The target is 2-dehydro-3-deoxyphosphogluconate aldolase/4-hydroxy-2-oxoglutarate aldolase from Clostridia.

Target sequence: MAKIESHNTLEKILENGIIAISRGNYGDTLLRAVDAAARGGIKAVEITFEQNLAPEIAGEALDKLVRRFGTVLAVGAGTVLTLEQLSIAAQAGAKYIVSPNSDCYIIKETKRRGLISIPGAMTPTEITAAHAAGADIVKLFPAGALGVEYFKAIKAPLRHIPVAAVGGVTPENLLLFKKAGACAYGISTGIFNATAIKSEDYERVRLLAREYVRLAAQQD

Starting minibinder sequence: PRPGETPEERKDRLSWLRFLEKYREFLEEELEQKLKKNAGNPEKRAYFQQHYDDEFETVDELIEKAQ

Structure prediction before any mutation:
């Protein structure tokens, strides 16, 4: 059961490879923004922990998202740095766990719970250690700042390790990361645009989501 | 420019307008290809035309708001 559910979650994440990341929005607009992103074709959403807030705030938001979208979206938690945050996310029904770093305790406990693990890394040593600890996908973060040529160089000797591009991925560089071997792309304000959320312009969120999904499906 | 609009807000609005204009162009090209592929099927041509016209209407409304 746990291996079948993990496979289904991973399949949803990789369907178009877009992980839509919402940072710091736990209020009434979150569900509407996620609905709009889903109407644009998003199959995976990540809700981040704000480290200066009680983790139960993100946990409650995750629970609401899982109840509403859990059968059609892969719902995950991001910026998970502690076992407490991991436990809260798992109890809320999150199916995958994302972190900016590669902490073997977090990776191994994520896998022990039957969840998908997506830890962050910058270097071959970090990537291979995360993979050896059980990570399903390693996120290269911050991908935009490191650059497409860096991503390509990293992937050349590590083709057996699935790597996502996260941080600074844009419509202009997504296809370059895809060609360089990225299996997935984490997109935050490119989909959950700050102006659109503030003004409750959910059609803007839908169209932005559709554009990223379209680009991810595109063959050069 | 708009009254009371900051430089940052103007940059966002113009970027959004440029996105919408490119997206509309893409929709036009995509519809043209679907109509060509279905040249012998009036029912499918009408189906695609209607669905793209609905999206054109949405995009045109957003363009008007962003101008």
């Amino acid at each position: 059961m746990a291996k079948i559910e993990s496979h289904n979650t991973l399949e949803k994440i990789l369907e178009n490879g877009i992980i839509a990341i919402s940072r710091g929005n736990y209020g009434d607009t979150l569900l509407r923004a996620v609905d709009a992103a889903a109407r644009g074709g998003i199959k995976a959403v990540e809700i981040t922990f704000e480290q200066n807030l009680a983790p139960e705030i993100a946990g409650e938001a995750l629970d609401k998202l899982v109840r509403r979208f859990g059968t059609v979206l892969a719902v995950g938690a991001g910026t998970v740095l502690t076992l407490e945050q991991l436990s809260i996310a798992a109890q809320a029904g999150a199916k995958y766990i994302v972190s900016p770093n590669s902490d073997c305790y977090i990776i191994k406990e994520t896998k022990r719970r039957g969840l998908i693990s997506i830890p962050g890394a910058m270097t071959p040593t970090e990537i291979t250690a995360a993979h050896a600890a059980g990570a399903d996908i390693v996120k290269l973060f911050p991908a935009g700042a490191l650059g497409v040529e860096y991503f390509k160089a990293i992937k050349a000797p590590l083709r057996h390790i699935p790597v996502a591009a996260v941080g600074g991925v844009t419509p202009e560089n997504l296809l370059l990361f895809k060609k360089a071997g990225a299996c997935a792309y984490g997109i935050s304000t490119g989909i959950f645009n700050a102006t659109a959320i503030k003004s409750e312009d959910y059609e803007r969120v839908r169209l932005l989501a559709r554009e990223y999904v379209r680009l991810a499906a595109q063959q050069d | 420019p708009r009254p009371g609009e900051t430089p940052e807000e103007r940059k966002d609005r113009l970027s959004w307008l440029r996105f919408l204009e490119k997206y509309r162009e893409f929709l036009e090209e995509e519809l043209e290809q679907k109509l060509k592929k279905n040249a012998g099927n009036p029912e499918k041509r009408a189906y695609f035309q209607q669905h793209y016209d609905d999206e054109f209407e949405t995009v045109d409304e957003l363009i008007e708001k962003a101008q």

All structures and effects on binding here are computed rather than measured, and may be mistaken.

Step 1 mutates binder Phe26 to Glu and Glu55 to Tyr. Predicted binding is greatly reduced. In the starting design, which serves as the template, Phe26 on helix 1 rests against target Arg214, and Glu55 on helix 2 forms salt bridges with target Arg206 and Arg210. The variant has no reliable placement on the target. Tyrosine cannot replace those charge pairs, though losing the phenylalanine ring may matter too.

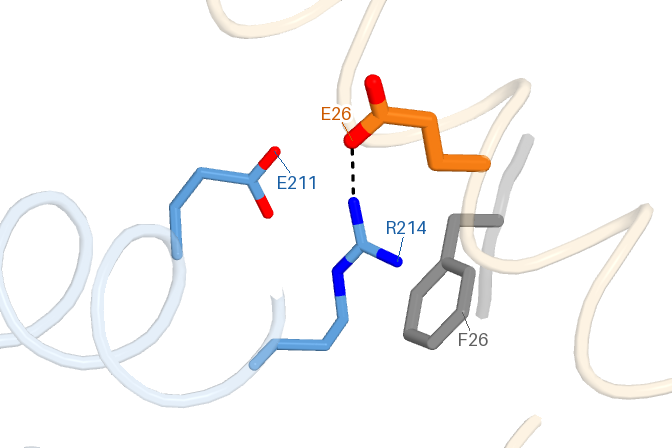
Binder Phe26 to Glu beside target Glu211 and Arg214, with the old side chain gray, the new one orange and target residues blue. Each close-up shows one of several predicted models, with close polar atoms joined by dashes; a bond that most other predictions lack is treated as absent in the text.

Step 2 changes binder Asp12 to His and Phe19 to Leu, both on helix 1. The pair is predicted to be highly damaging. Asp12 normally pairs with target Arg204, while Phe19 lies against target Leu207, Leu208 and Glu211. Removing the negative charge and shrinking the hydrophobic side chain could each explain why the docking becomes uncertain.

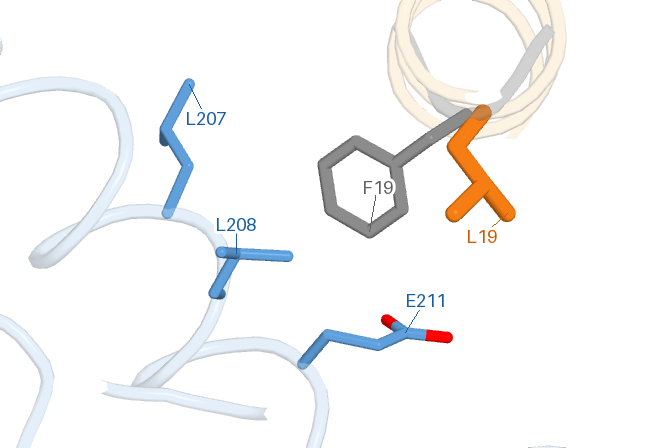
Binder Phe19 to Leu, overlaid on the template's pose, with target Leu207, Leu208 and Glu211.

Step 3 takes binder Asp12 to Lys and Glu30 to Phe. Predicted affinity decreases sharply. These helix 1 acids form salt bridges with target Arg204 and Arg210, respectively, and no convincing complex emerges without them. Lysine would probably repel the first arginine, and phenylalanine offers no countercharge to the second.

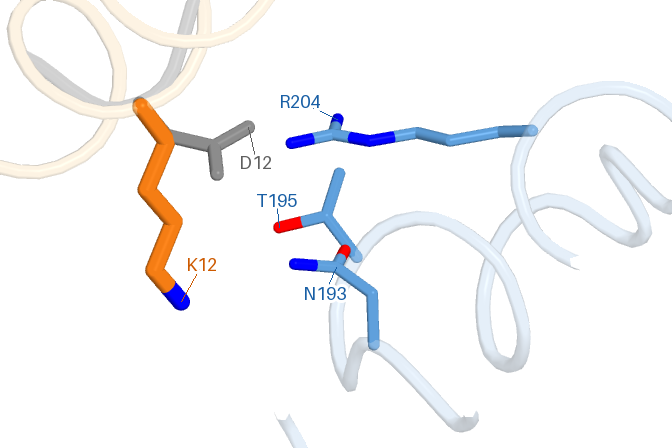
Binder Lys12 in place of Asp, overlaid on the template's pose, near target Asn193, Thr195 and Arg204.

Step 4 mutates binder Phe19 to Tyr and Phe26 to Tyr, which is predicted to diminish binding. Each ring gains only a hydroxyl, yet the binder's position becomes unclear. Phe19 covers target Leu207 and Leu208, where burying a polar group may be costly, but the change to the ring lying on target Arg214 could also contribute.

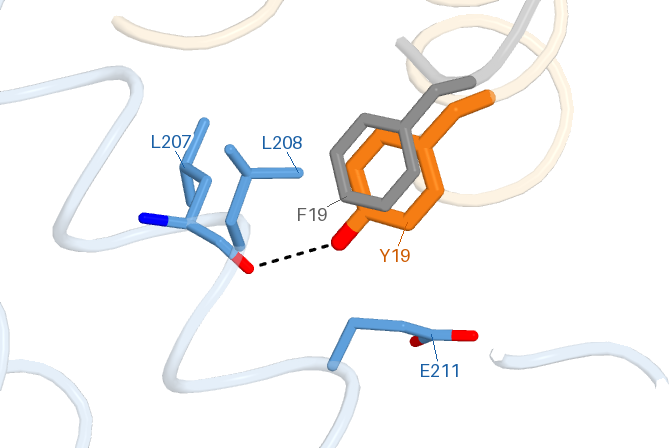
Binder Phe19 to Tyr alongside target Leu207, Leu208 and Glu211.

Step 5 changes binder Asp12 to Thr and Trp16 to Gln. The result is predicted to be strongly deleterious. In the template, Trp16 on helix 1 spreads across target Arg204, Leu207 and Leu208, and Asp12 pairs with that same arginine. The variant does not settle into a dependable pose, plausibly because it gives up both a broad nonpolar surface and a charge.

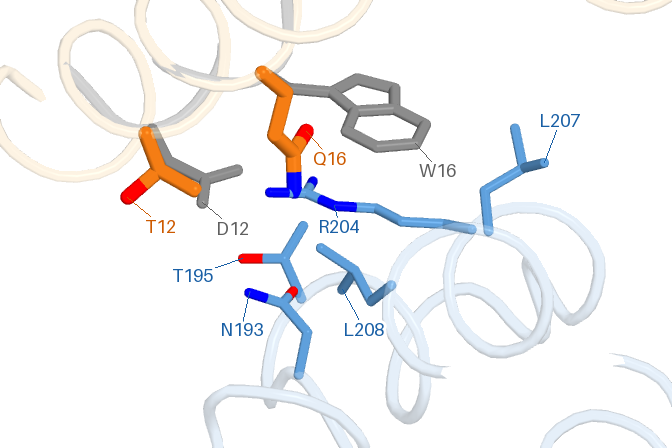
Binder Trp16 to Gln and Asp12 to Thr, overlaid on the template's pose, with target Asn193, Thr195, Arg204, Leu207 and Leu208.

Step 6 mutates binder Phe26 to His and Leu62 to Gln. Predicted binding is improved, and this becomes the template. His26 still lies against target Arg214 and, having ring nitrogens, adds hydrogen bonds to it and to target Glu211. On helix 2, Leu62 only grazes target Glu203 and Leu207, whereas Gln62 hydrogen-bonds to target Asp201. Elsewhere, binder Asp12 meets target Thr195, binder Tyr23 meets target Glu211, and binder Glu30 gains a salt bridge with target Arg214. Both polar replacements seem suited to their charged surroundings, though their shares cannot be separated.

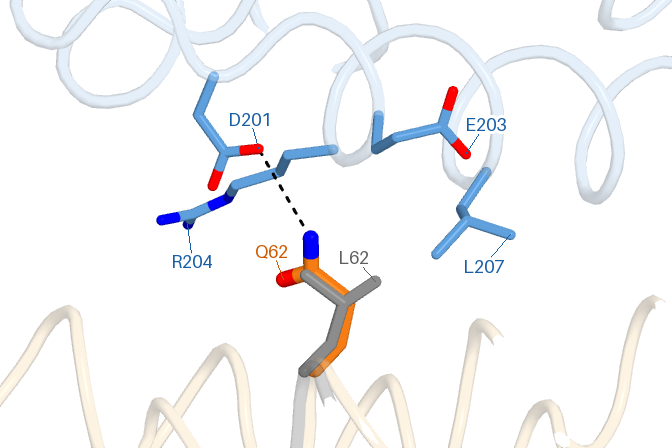
Binder Leu62 to Gln among target Asp201, Glu203, Arg204 and Leu207.

Step 7 takes binder His26 to Trp and Lys65 to His. Predicted affinity decreases steeply. Trp26 keeps contact with target Arg214 but lacks histidine's hydrogen bonds, and binder Glu30 loses its bridge to that arginine. On helix 2, Lys65 pairs with target Asp201, while the shorter, mostly uncharged His65 finds no lasting partner. The loss of polar interactions on both helices is a likely cause.

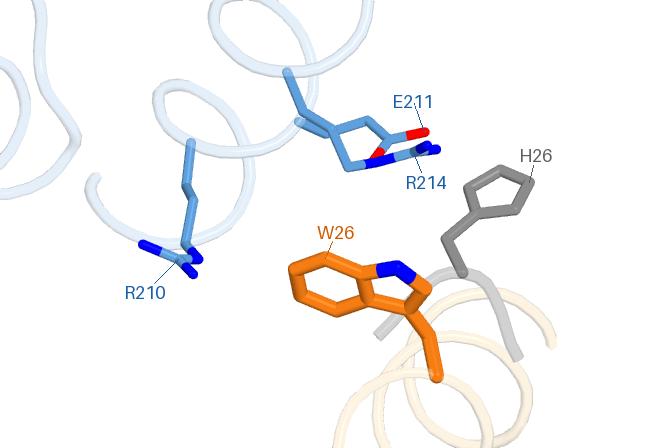
Binder His26 to Trp with target Arg210, Glu211 and Arg214.

Step 8 combines binder Trp16 to Gln with His26 to Glu, and is predicted to diminish binding severely. No trustworthy pose remains. Glutamine probably cannot cover target Leu207 and Leu208 as tryptophan does. Glu26 might attract target Arg214, but it would also bring a negative charge near target Glu211, where histidine makes a hydrogen bond.

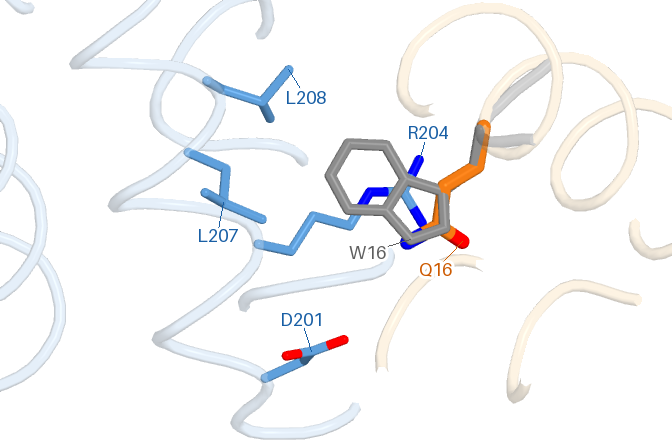
Binder Trp16 to Gln, overlaid on the template's pose, near target Asp201, Arg204, Leu207 and Leu208.

Step 9 changes binder Asp12 to Trp and Tyr52 to Gln. Predicted binding is much reduced. Asp12 touches target Thr195 and pairs with target Arg204, while Tyr52 on helix 2 merely brushes target Arg210. The variant cannot be placed with confidence. Trading a small acid for a bulky neutral ring is the more obvious suspect, although it is not tested alone.

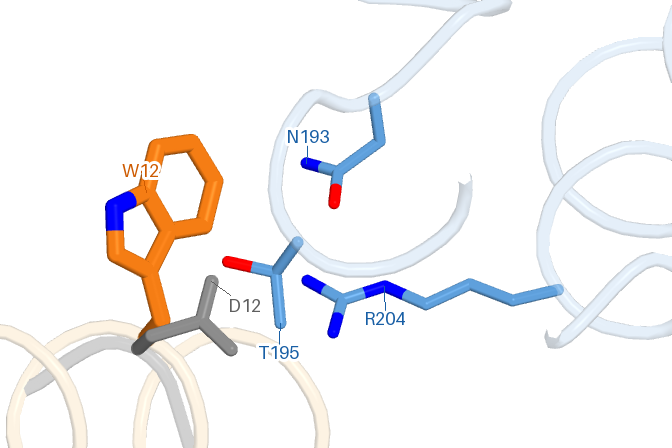
Binder Asp12 to Trp, overlaid on the template's pose, beside target Asn193, Thr195 and Arg204.

Step 10 mutates binder Leu27 to Met and His51 to Tyr. The pair is predicted to be advantageous and enters the template. On helix 1, Leu27 scarcely reaches target Arg210, but the longer, flexible Met27 lies against it. On helix 2, His51 has no stable contact, and Tyr51 just reaches the same arginine. Binder Thr58 now touches target Glu203, while binder Asp12 slips off target Thr195. Closer packing around the arginine may account for the gain.

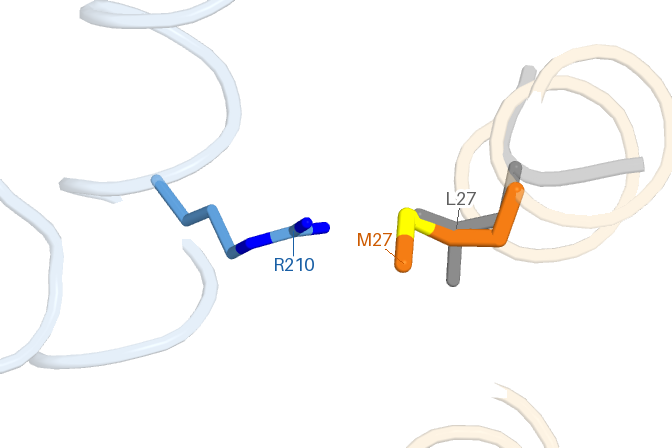
Binder Leu27 to Met next to target Arg210.

Step 11 takes binder Tyr23 to Ile and Thr58 to Ser. Predicted affinity increases, and both mutations are carried forward. On helix 1, Ile23 retains tyrosine's packing against target Leu207 and Glu211 but gives up its packing and hydrogen bond with target Arg210. On helix 2, Ser58 hydrogen-bonds to target Glu203, which threonine only rests against. Binder Glu55 regains the salt bridge to target Arg210 seen at the start, and binder Phe19 loses contact with target Leu207. Removing the large ring may free the arginine to pair with the acid, though the serine could equally be responsible.

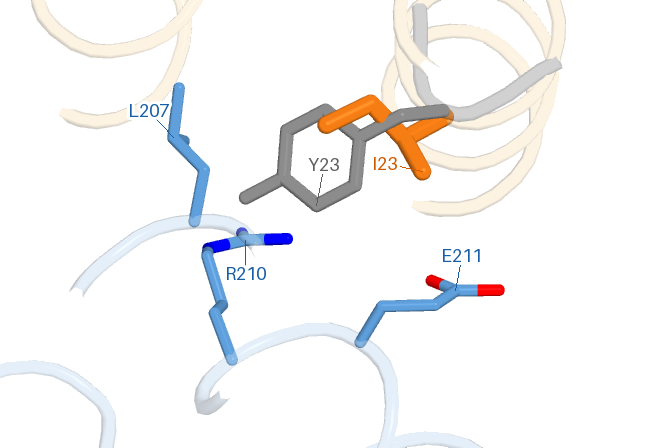
Binder Tyr23 to Ile with target Leu207, Arg210 and Glu211.

Step 12 changes binder Glu29 to Ala and Gln49 to Arg. The pair is predicted to be roughly neutral, and the template stays. Neither position, on helix 1 and helix 2 respectively, engages the target steadily before or after, which probably explains why the shift in charge matters so little.

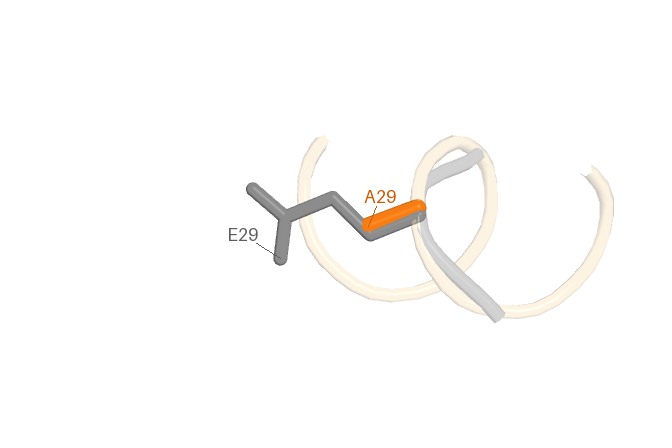
Binder Glu29 to Ala, with no target residue near enough to draw.

Step 13 mutates binder Lys11 to Ala and Glu28 to Gln. Predicted binding is essentially unchanged, and neither mutation is kept. Both sit on helix 1, but neither the old nor the new side chains hold a target contact, so these charges appear dispensable for the interface.

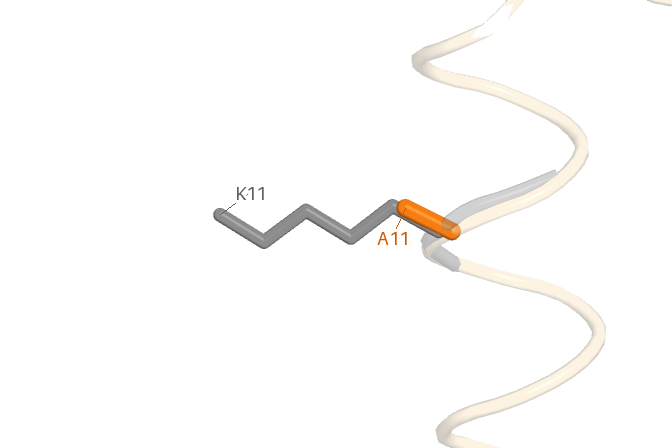
Binder Lys11 to Ala, with no target residue within drawing range.

Step 14 pairs binder Trp16 to Gln with Tyr51 to Trp. This is predicted to be very damaging. The bound arrangement becomes uncertain, as in the earlier variants carrying Gln16. Tyr51 only skims target Arg210, so the recurring loss of Trp16 from target Arg204, Leu207 and Leu208 is the likelier explanation. A tryptophan added at position 51 does not compensate.

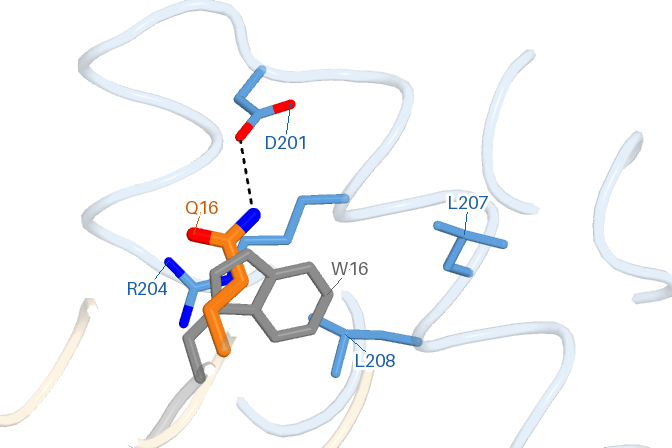
Binder Trp16 to Gln beside target Asp201, Arg204, Leu207 and Leu208.

Step 15 takes binder Tyr52 to Glu and Ser58 to Glu. Predicted affinity decreases greatly. Glu52 turns a marginal contact with target Arg210 into a salt bridge, and binder Lys22 gains another with target Glu172. However, Glu58 presses against the like-charged target Glu203, replacing serine's hydrogen bond. Binder Val59 leaves target Leu207, and binder Gln62 loses its bond to target Asp201. Repulsion or crowding may displace this part of helix 2, outweighing the new bridges.

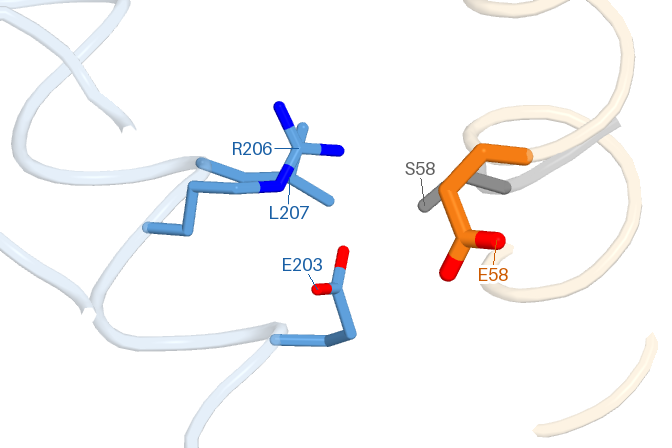
Binder Ser58 to Glu with target Glu203, Arg206 and Leu207.

Step 16 changes binder Tyr51 to Gln and Ser58 to His, a combination predicted to be highly deleterious. Neither new residue holds a target contact, so the light touch on target Arg210 and the hydrogen bond to target Glu203 disappear. Binder Lys22 again pairs with target Glu172, and binder Val59 and Gln62 again lose their partners. Since histidine and glutamate accompany the same losses, size at position 58 may matter beyond charge.

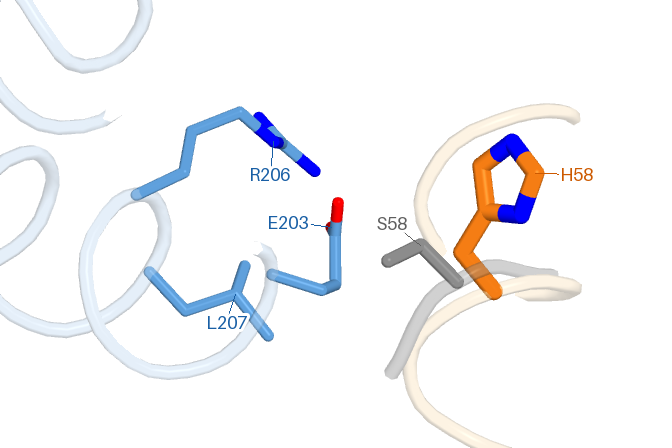
Binder Ser58 to His near target Glu203, Arg206 and Leu207.

The best design overall is the template from step 11, carrying Tyr23 to Ile, Phe26 to His, Leu27 to Met, His51 to Tyr, Thr58 to Ser and Leu62 to Gln. Its predicted binding is greatly improved over the start, and its interface is modelled with confidence.

Final sequence: PRPGETPEERKDRLSWLRFLEKIREHMEEELEQKLKKNAGNPEKRAYFQQYYDDEFESVDEQIEKAQ

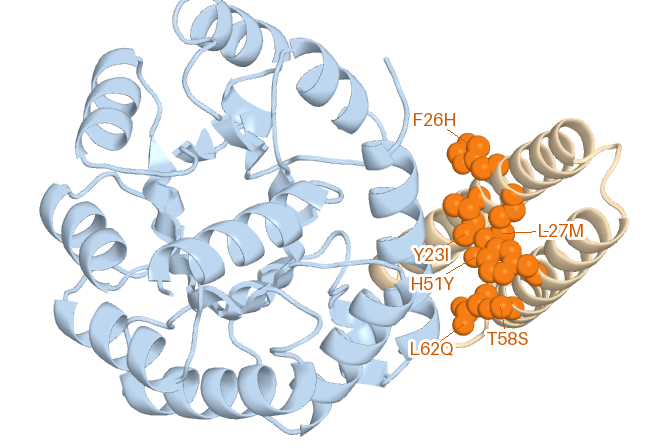
The whole final complex, with the target pale blue, the binder pale orange and side chains that differ from the start as orange spheres.

For this target, the predictions favor a binder that covers a small hydrophobic patch and matches the charges around it. Binder Trp16, Phe19, Ile23 and Val59 supply nonpolar surface over target Leu207 and Leu208, and binder Met27 lies against target Arg210. Acids at binder positions 12, 30 and 55 pair with the target's arginines at 204, 206, 210 and 214. A compact, hydrogen-bonding histidine at binder position 26 suits target Glu211 and Arg214. Along helix 2, a small hydroxyl side chain at 58 suits target Glu203, while binder Gln62 and Lys65 complement target Asp201.

Because mutations come in pairs, these individual preferences remain inferences. The predictions argue against removing the acids at binder positions 12, 30 and 55, putting glutamine at 16, shrinking or hydroxylating Phe19, and placing glutamate or larger rings at 26 or a bulky side chain at 58. They also favor keeping helix 2 seated over gaining extra salt bridges elsewhere, while the changes tried at noncontacting positions 11, 28, 29 and 49 are predicted to be tolerated.